# Reading an antibody interface through its substitutions

The target is the molybdopterin synthase sulfur carrier subunit from a Thermoproteota archaeon.

Target sequence: MMKVKVKFFSVLRDAAGVKEALVELRDGAKVSELLEELYFRWPKLRDERDVIVLVNGKPSSSLELKEGDEVALIPPVSGG

Starting antibody Fv, with VH and VL each numbered sequentially: VH: QVQLVQSGAEVKKPGASVKVSCKASGYTFTDYDISWVRQAPGQGLEWMGVIFTPDDTRYAQKLQGRVTMTTDTSTSTAYMELRSLRSDDTAVYYCARLKSGDSNVWGQGTTVTVSS VL: DIQMTQSPSSLSASVGDRVTITCRASEDIEDFVSWYQQKPGKAPKLLIYAADSLQTGVPSRFSGSGSGTDFTLTISSLQPEDFATYYCQQRTNGVTFGQGTKLEIK

Predicted complex (target, then binder):
């Protein structure tokens, strides 16, 4: 098991009710597994479509996470 | 080794309450949520709710008002209490870590029989 | 609530057969699906998570596929120990299990 730090931005902070969280995952877990845990914990996060996920400041698609990674969840830019 | 060990079988009358315990070992108890899942004889699995330690709970709507889930972190034990029992509450009750991946762990089950 | 509908409800098959069980979600749940095997008197055992990821220690004859709303569990060549009941599960908003598929020997 490993821990990652998740930071929520903008409306996602309201949806989670916290600014950040530590999340326990299996070793080698992918971003999709993290999202499932977050949605289970805070279902309102799924009210935002197309959430942007950055791992250590870089866009992520299917990278494996590692102990101590910092994951940012950012709502998509609305209209401009 | 990660284990969830549950209390023994119970026989109850309609209108009574039951409290099932689930003792965890082999991991840091406060790092994981615990779900409760039941299965009536010959039926499928029904999720009852989850507790995020120490006391943040979410219950299945069908059971709202009749179920209470608690933890005792000093003994690494989760509890599920179901009140106002009916005959259709007869089931095997499981505690489980439903985490994605290889951290998925289930207790052995506790049979609760509700009969007059 | 997200409904999970399994098909078929029961299935008879022979050792060596290829078996396919499907699960349909009432809304898009991406790849957030797990599959469980349960034998009588035992707790469920996780087989597949994230739609297509094989749990450690599960034989490679088990595979999962799908995304969105339609998901499939496949057993490529049935073994005697595979006769059990199978459940799909979502965990994106509460937890919902499919009603189960009982796999019996023919």
């Amino acid at each position: 098991m490993m821990k990652v730090k998740v930071k929520f931005f903008s409306v996602l902070r309201d949806a989670a009710g916290v600014k950040e969280a530590l999340v326990e995952l299996r070793d080698g877990a992918k971003v999709s597994e993290l999202l499932e845990e977050l949605y289970f914990r805070w279902p309102k996060l799924r009210d935002e479509r197309d959430v942007i996920v950055l791992v250590n400041g870089k866009p992520s698609s299917s990278l494996e996470l590692k102990e101590g990674d910092e994951v940012a969840l950012i709502p998509p830019v609305s209209g401009g | 080794q990660v284990q969830l060990v549950q209390s023994g079988a119970e026989v109850k009358k309609p209108g009574a309450s039951v409290k099932v315990s689930c003792k965890a070992s082999g991991y840091t108890f406060t790092d994981y949520d615990i779900s409760w899942v039941r299965q009536a004889p010959g039926q499928g699995l029904e999720w009852m709710g989850v507790i995020f330690t120490p006391d943040d709970t979410r219950y299945a709507q069908k059971l709202q008002g009749r179920v209470t889930m608690t933890t005792d972190t000093s003994t690494s034990t989760a509890y599920m209490e179901l009140r106002s029992l009916r005959s259709d509450d007869t089931a095997v009750y499981y505690c489980a870590r439903l985490k994605s991946g290889d951290s998925n762990v289930w207790g052995q089950g506790t049979t609760v029989t509700v009969s007059s | 609530d997200i409904q999970m509908t399994q098909s078929p409800s029961s299935l008879s098959a022979s050792v060596g057969d290829r078996v396919t069980i499907t699960c349909r979600a009432s809304e898009d749940i991406e790849d957030f699906v797990s599959w469980y095997q349960q034998k009588p008197g035992k707790a469920p055992k996780l087989l597949i998570y994230a739609a297509d990821s094989l749990q450690t220690g599960v034989p490679s004859r088990f595979s999962g596929s799908g995304s969105g709303t339609d998901f499939t569990l496949t057993i490529s060549s049935l073994q005697p120990e595979d006769f059990a009941t199978y459940y799909c599960q979502q965990r994106t908003n509460g937890v919902t299990f499919g009603q189960g598929t009982k796999l019996e020997i023919k």

All structures and outcomes described here are computed predictions, and none comes from a laboratory measurement.

## VH D33P

What happens when proline replaces an aspartate in CDR-H1?

Result: The mutant scores far below the starting design, which remains the parent, meaning the best design so far. VH D33 lies near target E37, so removing its charge might have eased a repulsion. Yet the mutant cannot be placed reliably on the target, possibly because proline distorts the local backbone.

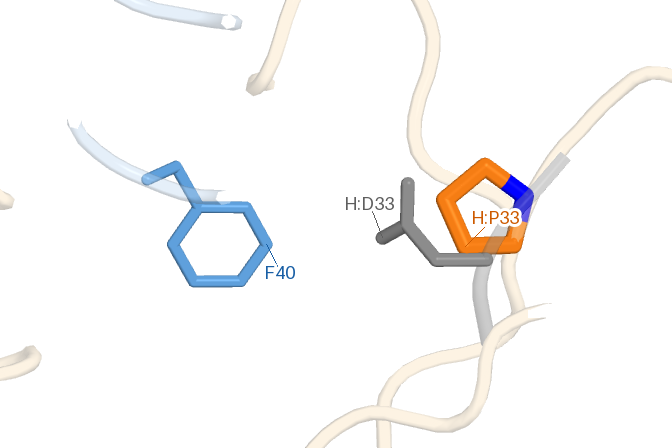
VH D33P overlaid on the parent's pose near target F40, with the old side chain in gray, the new one in orange and target residues in blue. Each close-up shows one of several predicted models, with close polar atoms joined by dashes; some don't hold up in repeat predictions, and the text doesn't count them.

## VH G101L

How does leucine fare in place of a CDR-H3 glycine?

Result: Computed binding drops sharply. VH G101 only grazes target R26, whereas leucine rests against it. The added contact does not explain the loss, but the loop may need glycine's small size or backbone freedom.

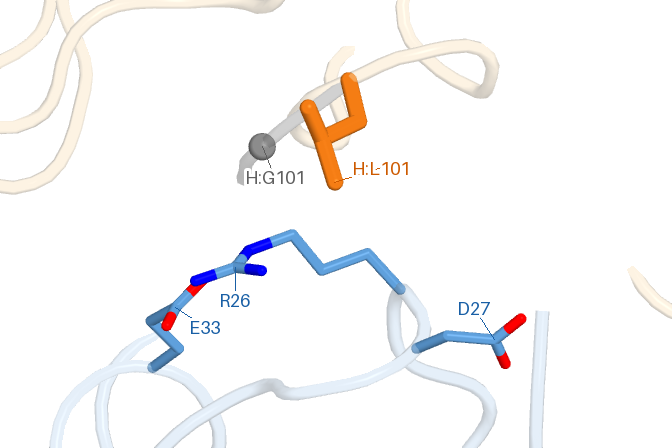
VH G101L with target R26, D27 and E33.

## VH Y32P + VH S100D

What comes of pairing a proline in CDR-H1 with an aspartate in CDR-H3?

Result: The calculation strongly disfavors the pair. In the parent, VH Y32 lies against target M1 and E24 and hydrogen-bonds to E24, while VH S100 brushes target E33, E36 and E37. The mutant has no dependable binding geometry. Losing the ring, constraining the backbone or putting an acid among acids could each be responsible.

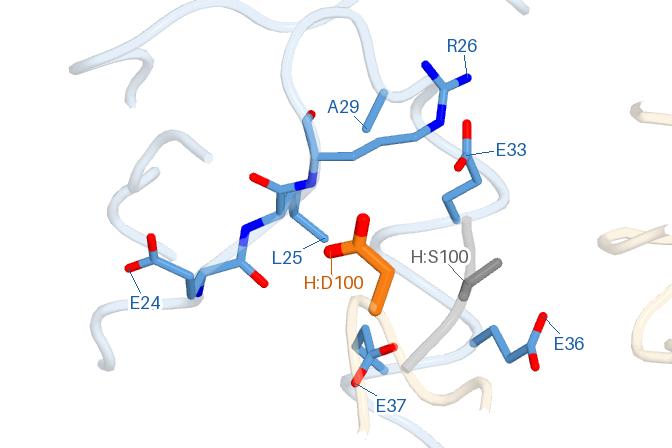
VH S100D overlaid on the parent's pose, with target E24, L25, R26, A29, E33, E36 and E37.

## VH K99G

Which way does the prediction move when a CDR-H3 lysine becomes glycine?

Result: Computed binding goes up, and this mutant becomes the parent. VH K99 presses against target E37 and forms a salt bridge with it, while glycine hardly reaches it. VH Y32 now packs against and hydrogen-bonds to E37, giving up its packing with target M1 and E24. VH D31 also gains packing with target K3, and VL F32 loses it with target S32. Removing the lysine plausibly lets CDR-H1 settle into a fit worth more than the salt bridge.

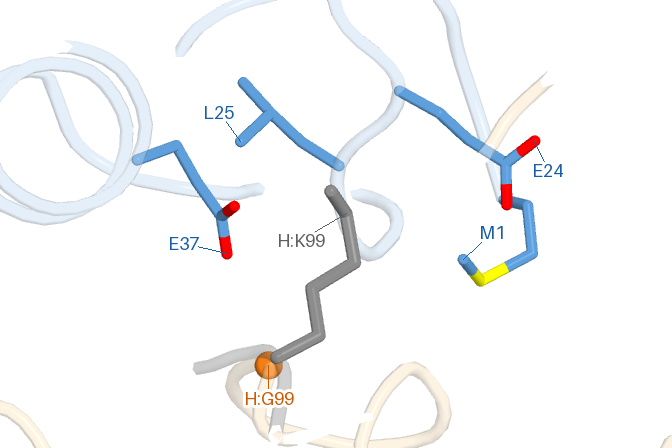
VH K99G with target M1, E24, L25 and E37.

## VH R58Y

What if tyrosine takes the place of an arginine in CDR-H2?

Result: Predicted binding is much weaker. Despite sitting near the positive target R41, VH R58 hydrogen-bonds to the backbone of target F40 and R41 and leans on P43. Tyrosine only skims P43, and the antibody shifts. VH D31 loses its packing with target K3, and the salt bridges from VH R97 to target E24 and VL E30 to target R46 break. Arginine's hold on the backbone appears to outweigh the charge repulsion.

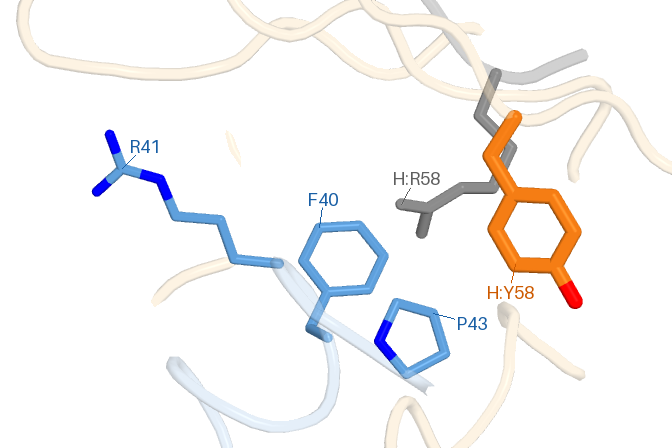
VH R58Y with target F40, R41 and P43.

## VH D31K + VL R91Y

Suppose a CDR-H1 charge is reversed while a CDR-L3 arginine becomes tyrosine. What follows?

Result: This mutant scores far below the parent. VH D31 forms a salt bridge with target K3, though it also lies near the acidic E24. VL R91 pairs with target E36 and E37 and lies against F40. With both replaced, no trustworthy arrangement of the complex emerges. Lost charge pairing is a likely cause, but the blame cannot be divided between the substitutions.

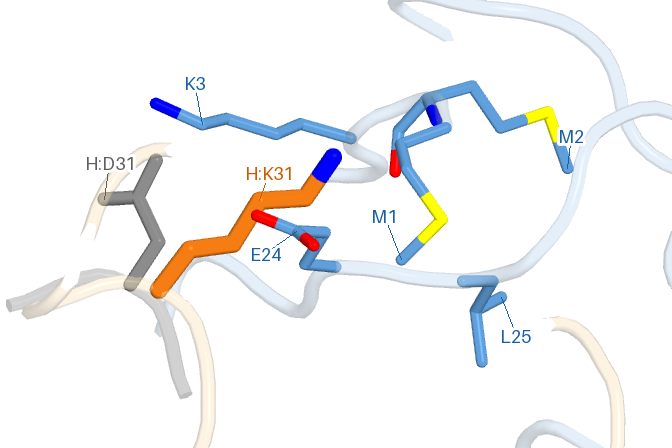
VH D31K overlaid on the parent's pose, with target M1, M2, K3, E24 and L25.

## VH S35M

What does a long methionine do in place of a small CDR-H1 serine?

Result: Computed binding goes down steeply. VH S35 lightly touches target F40, and methionine makes no consistent target contact. VH Y32 regains packing with target E24, but VH W47 loses it with target F40, as does VH D31 with target K3. The extra bulk may disturb the neighbors that cradle F40.

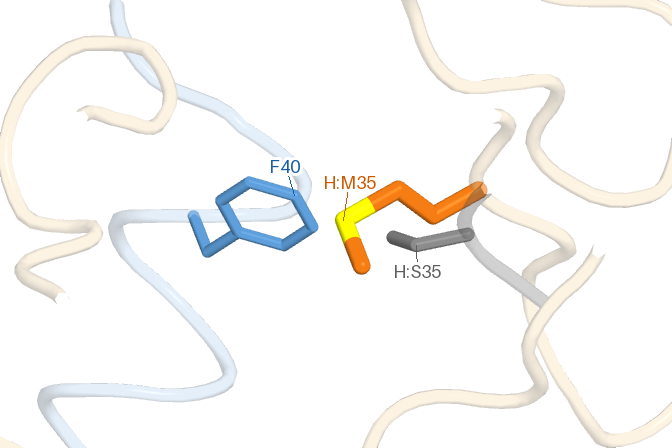
VH S35M with target F40.

## VH R58L + VL F32Y

How does a leucine in CDR-H2 combine with an added hydroxyl in CDR-L1?

Result: The combination is heavily disfavored by the calculation. Leucine cannot make the side-chain hydrogen bonds that tie VH R58 to the target backbone, and it finds no lasting contact. Tyrosine at VL 32 keeps target E36 and Y39 but loses L35, and the antibody changes position. The outcome echoes VH R58Y, although the VL substitution may contribute too.

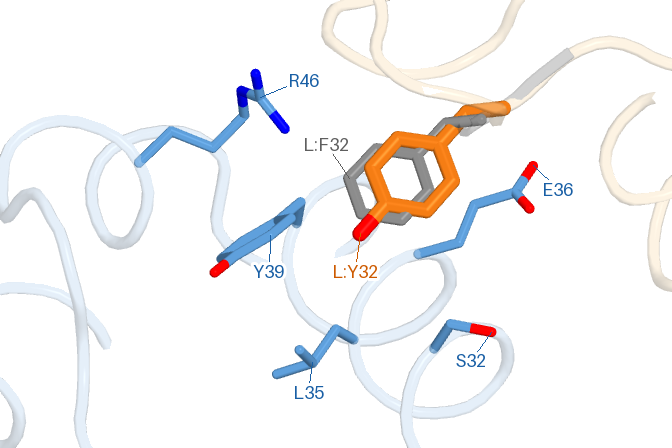
VL F32Y with target S32, L35, E36, Y39 and R46.

## VH S100V

What is the effect of exchanging a CDR-H3 serine for valine?

Result: Predicted binding is about the same, so the parent keeps serine. Either side chain sits against target E33. In the mutant, VL R91 adds packing with target E36, and VH R58 no longer has its charge close to target R41, without a clear net benefit. The position seems to tolerate a small, uncharged residue with or without a hydroxyl.

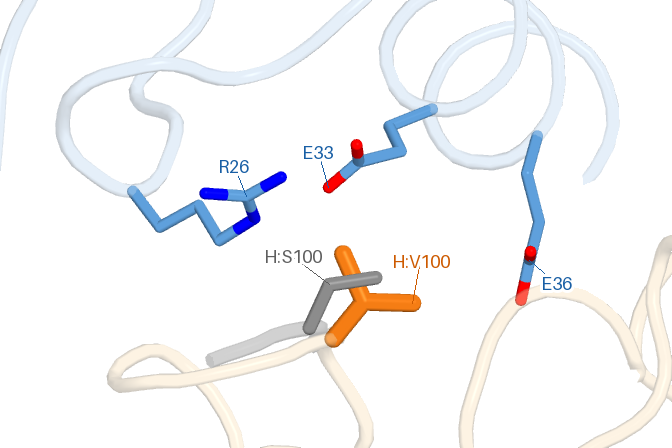
VH S100V with target R26, E33 and E36.

## VL R91L

And if the CDR-L3 arginine becomes leucine?

Result: The mutant falls far below the parent in the calculation. VL R91 supplies salt bridges to target E36 and E37 as well as packing against F40. With leucine, the antibody's placement becomes uncertain. Leucine offers a hydrophobic surface but neither the reach nor the charge, which suggests that this acidic stretch of helix needs a positive partner.

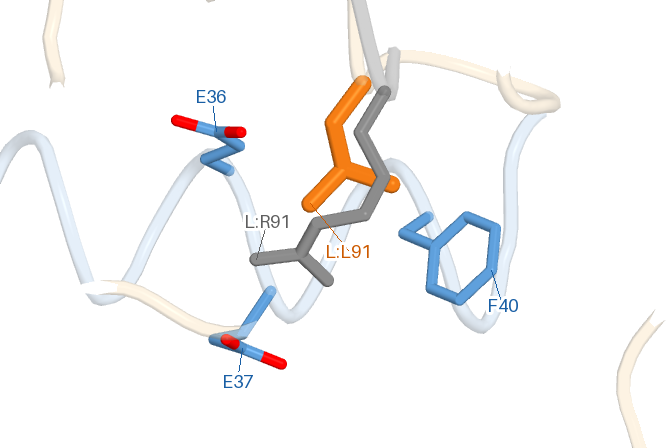
VL R91L overlaid on the parent's pose, with target E36, E37 and F40.

## VH F52L

How does leucine compare with phenylalanine in CDR-H2?

Result: Predicted binding is far weaker. VH F52 lies against target F40 and R41, while leucine keeps only R41. The salt bridge from VH D56 to target R41 also disappears, although VL F32 regains contact with target S32. The flat ring may help hold R41 where its other partners can reach it.

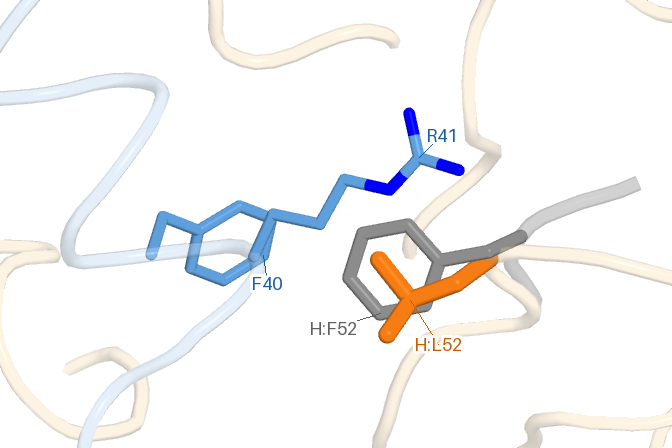
VH F52L with target F40 and R41.

## VL Y49F

What happens when a framework tyrosine loses its hydroxyl?

Result: The calculation favors the substitution, and it is carried forward. VL Y49 hydrogen-bonds to target R26 and rests against R26 and E33. Phenylalanine retains the packing without the hydrogen bond. These contacts alone do not explain the gain; perhaps the bond fails to repay the cost of taking the hydroxyl out of water.

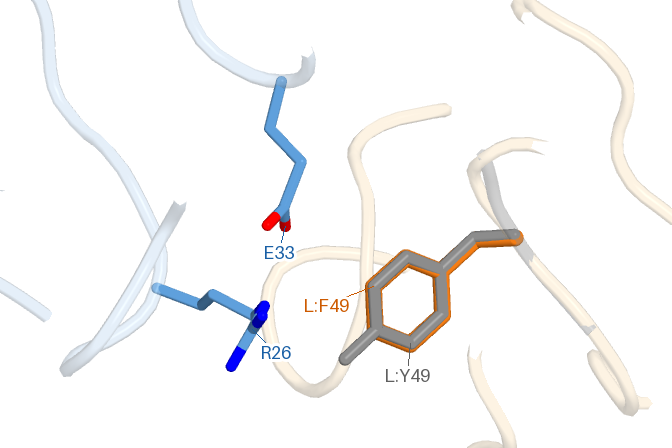
VL Y49F with target R26 and E33.

## VH F52Y

What happens when the CDR-H2 phenylalanine gains a hydroxyl?

Result: The mutant scores about level with the parent and is not kept. Tyrosine stays against target R41 but loses packing with F40, and VH R58 loses its hydrogen bond to the R41 backbone. Since leucine also gives up F40 and fares much worse, the important feature is probably an aromatic ring beside R41.

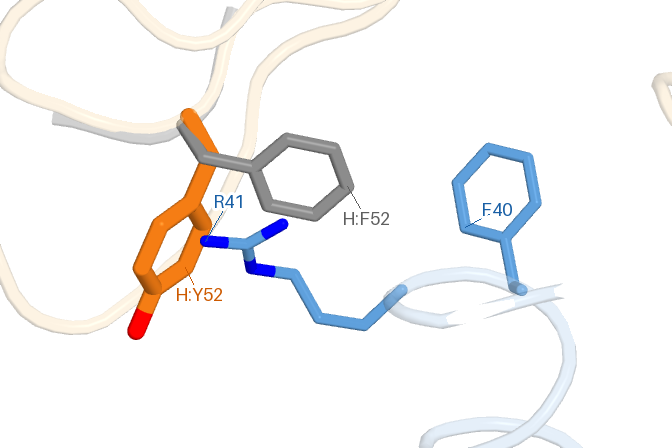
VH F52Y with target F40 and R41.

## VH S100D

How does aspartate at this CDR-H3 position behave on its own?

Result: Computed binding goes down by a wide margin. In the current parent, VH S100 touches and hydrogen-bonds to target E33, while the mutant yields no reliable complex. Valine's earlier tolerance points to repulsion from the acidic helix as a likelier cause than the missing hydroxyl. This substitution could also account for the result of VH Y32P + VH S100D, leaving the proline's own effect unknown.

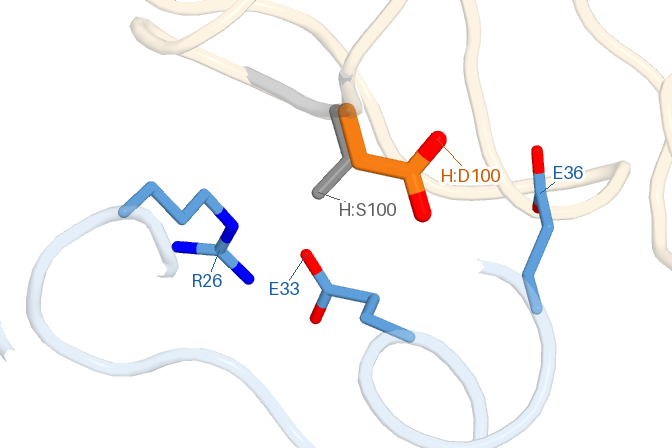
VH S100D overlaid on the parent's pose, with target R26, E33 and E36.

## VL E30D + VL G94T

What comes of shortening a CDR-L1 acid while a CDR-L3 glycine becomes threonine?

Result: Predicted binding is stronger, and both substitutions join the parent. VL D30 keeps the salt bridge that glutamate makes with target R46. VL T94, like glycine, has only glancing contact with target F40. The contacts reveal no clear cause, and neither substitution can be credited alone.

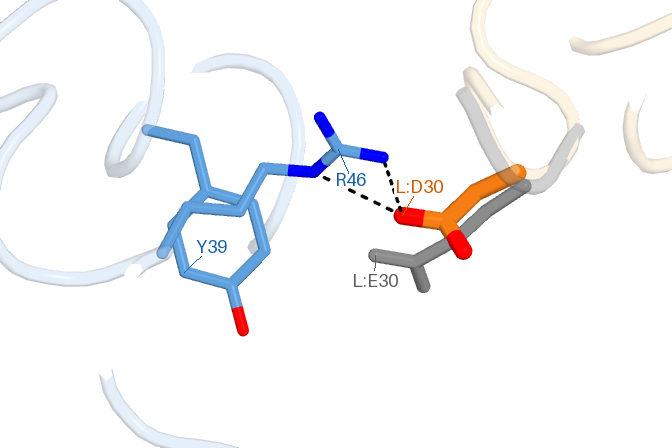
VL E30D with target Y39 and R46.

## VH G99P + VL D28E

Where does a proline in CDR-H3, together with a longer acid in CDR-L1, take the design?

Result: The mutant scores far below the parent. Proline packs against target E37, which VH G99 scarcely meets. VH Y32 loses its hydrogen bond and packing with E37 and returns to target E24, while VH D31 loses packing with target K3. This resembles the arrangement with lysine, suggesting that a side chain at VH 99 competes with VH Y32. However, VL E28 also loses the backbone hydrogen bond that aspartate makes with target R46, so either substitution could matter.

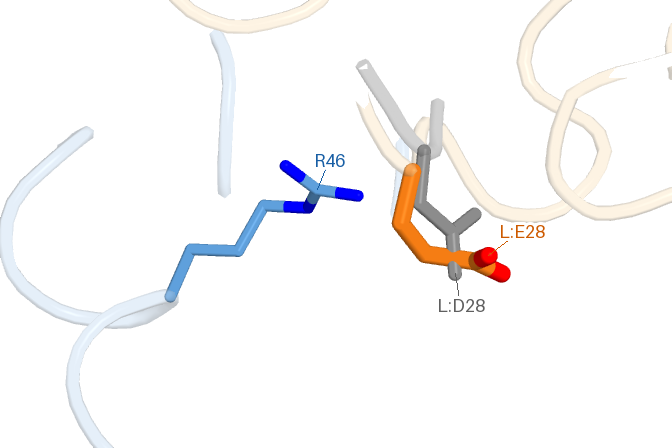
VL D28E with target R46.

## VH D56N

What if a CDR-H2 aspartate becomes its neutral amide?

Result: Computed binding is essentially unchanged, and the parent keeps aspartate. VH D56 forms a salt bridge with target R41, which asparagine merely brushes. VH R58 also loses its hydrogen bond to the R41 backbone. The salt bridge therefore seems dispensable, and its loss is unlikely to be the whole explanation for VH F52L.

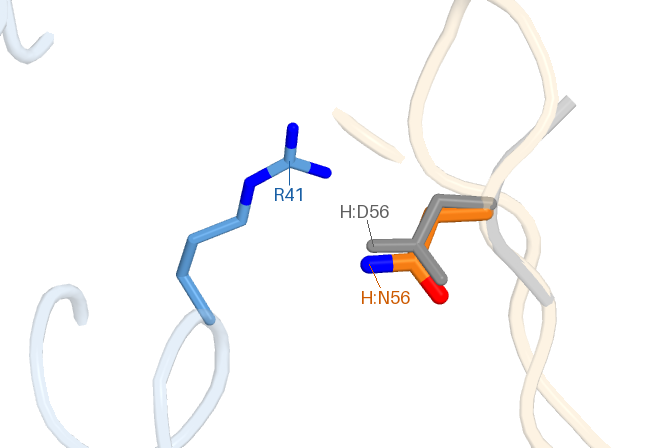
VH D56N with target R41.

## VL D31I + VL F49Y

How does an isoleucine in CDR-L1 fare alongside a return to the framework tyrosine?

Result: Predicted binding is weaker, and the parent stands. Both residues at VL 31 only graze target S32, and VL Y49 restores the hydrogen bond to target R26. Meanwhile, target R46 loses its backbone hydrogen bond with VL D28 and its salt bridge with VL D30, and VH S100 stops packing against target E33. The decline agrees with the earlier preference for VL F49, but isoleucine may also unsettle CDR-L1.

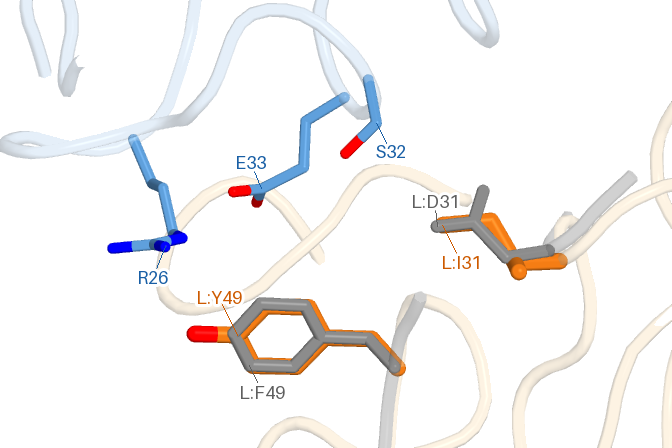
VL D31I + VL F49Y with target R26, S32 and E33.

## The design with VH K99G + VL E30D + VL Y49F + VL G94T

The best design carries these four substitutions. It scores far above the starting antibody, and its interface is predicted with confidence.

Final sequence: VH: QVQLVQSGAEVKKPGASVKVSCKASGYTFTDYDISWVRQAPGQGLEWMGVIFTPDDTRYAQKLQGRVTMTTDTSTSTAYMELRSLRSDDTAVYYCARLGSGDSNVWGQGTTVTVSS VL: DIQMTQSPSSLSASVGDRVTITCRASEDIDDFVSWYQQKPGKAPKLLIFAADSLQTGVPSRFSGSGSGTDFTLTISSLQPEDFATYYCQQRTNTVTFGQGTKLEIK

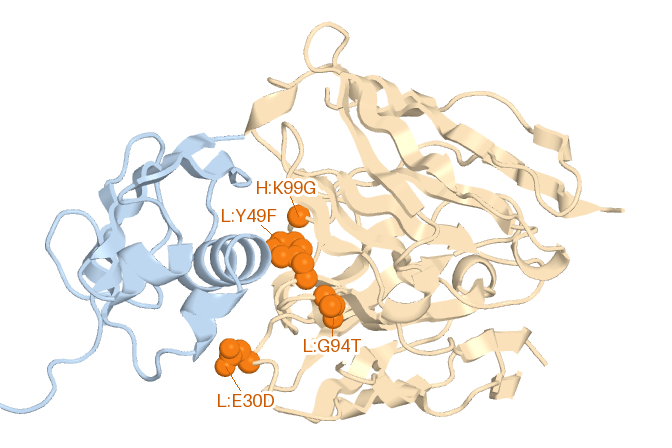
The whole final complex, with the target in pale blue, the binder in pale orange and VH K99G + VL E30D + VL Y49F + VL G94T as orange spheres.

## What does this target want from a binder?

The predictions favor a hydrophobic cradle for target F40, formed by VH W47, V50 and F52 with VL R91 and V95. They prefer an aromatic ring at VH 52 beside target R41, arginine at VH 58 to reach the target backbone, and arginine at VL 91 to pair with target E36 and E37.

Along the target's acidic helix, they favor glycine at VH 99, apparently leaving room for VH Y32 to meet target E37, and a small, uncharged residue at VH 100. Phenylalanine is preferred to tyrosine at VL 49, against target R26 and E33. The best model also has VL F32 against target L35, E36, Y39 and R46, with salt bridges from VH D31 to target K3, VH R97 to target E24 and VL D30 to target R46. The individual worth of those contacts is untested, and VL D30 and T94 are supported only as a pair.

The calculations disfavor an acid at VH 100, methionine at VH 35, leucine at VH 101, proline at VH 33, and the tested replacements of VH R58 and VL R91. They do not reward every polar contact: the VH D56 salt bridge can go at little predicted cost, and the favored design does without the VH K99 salt bridge and the VL Y49 hydrogen bond.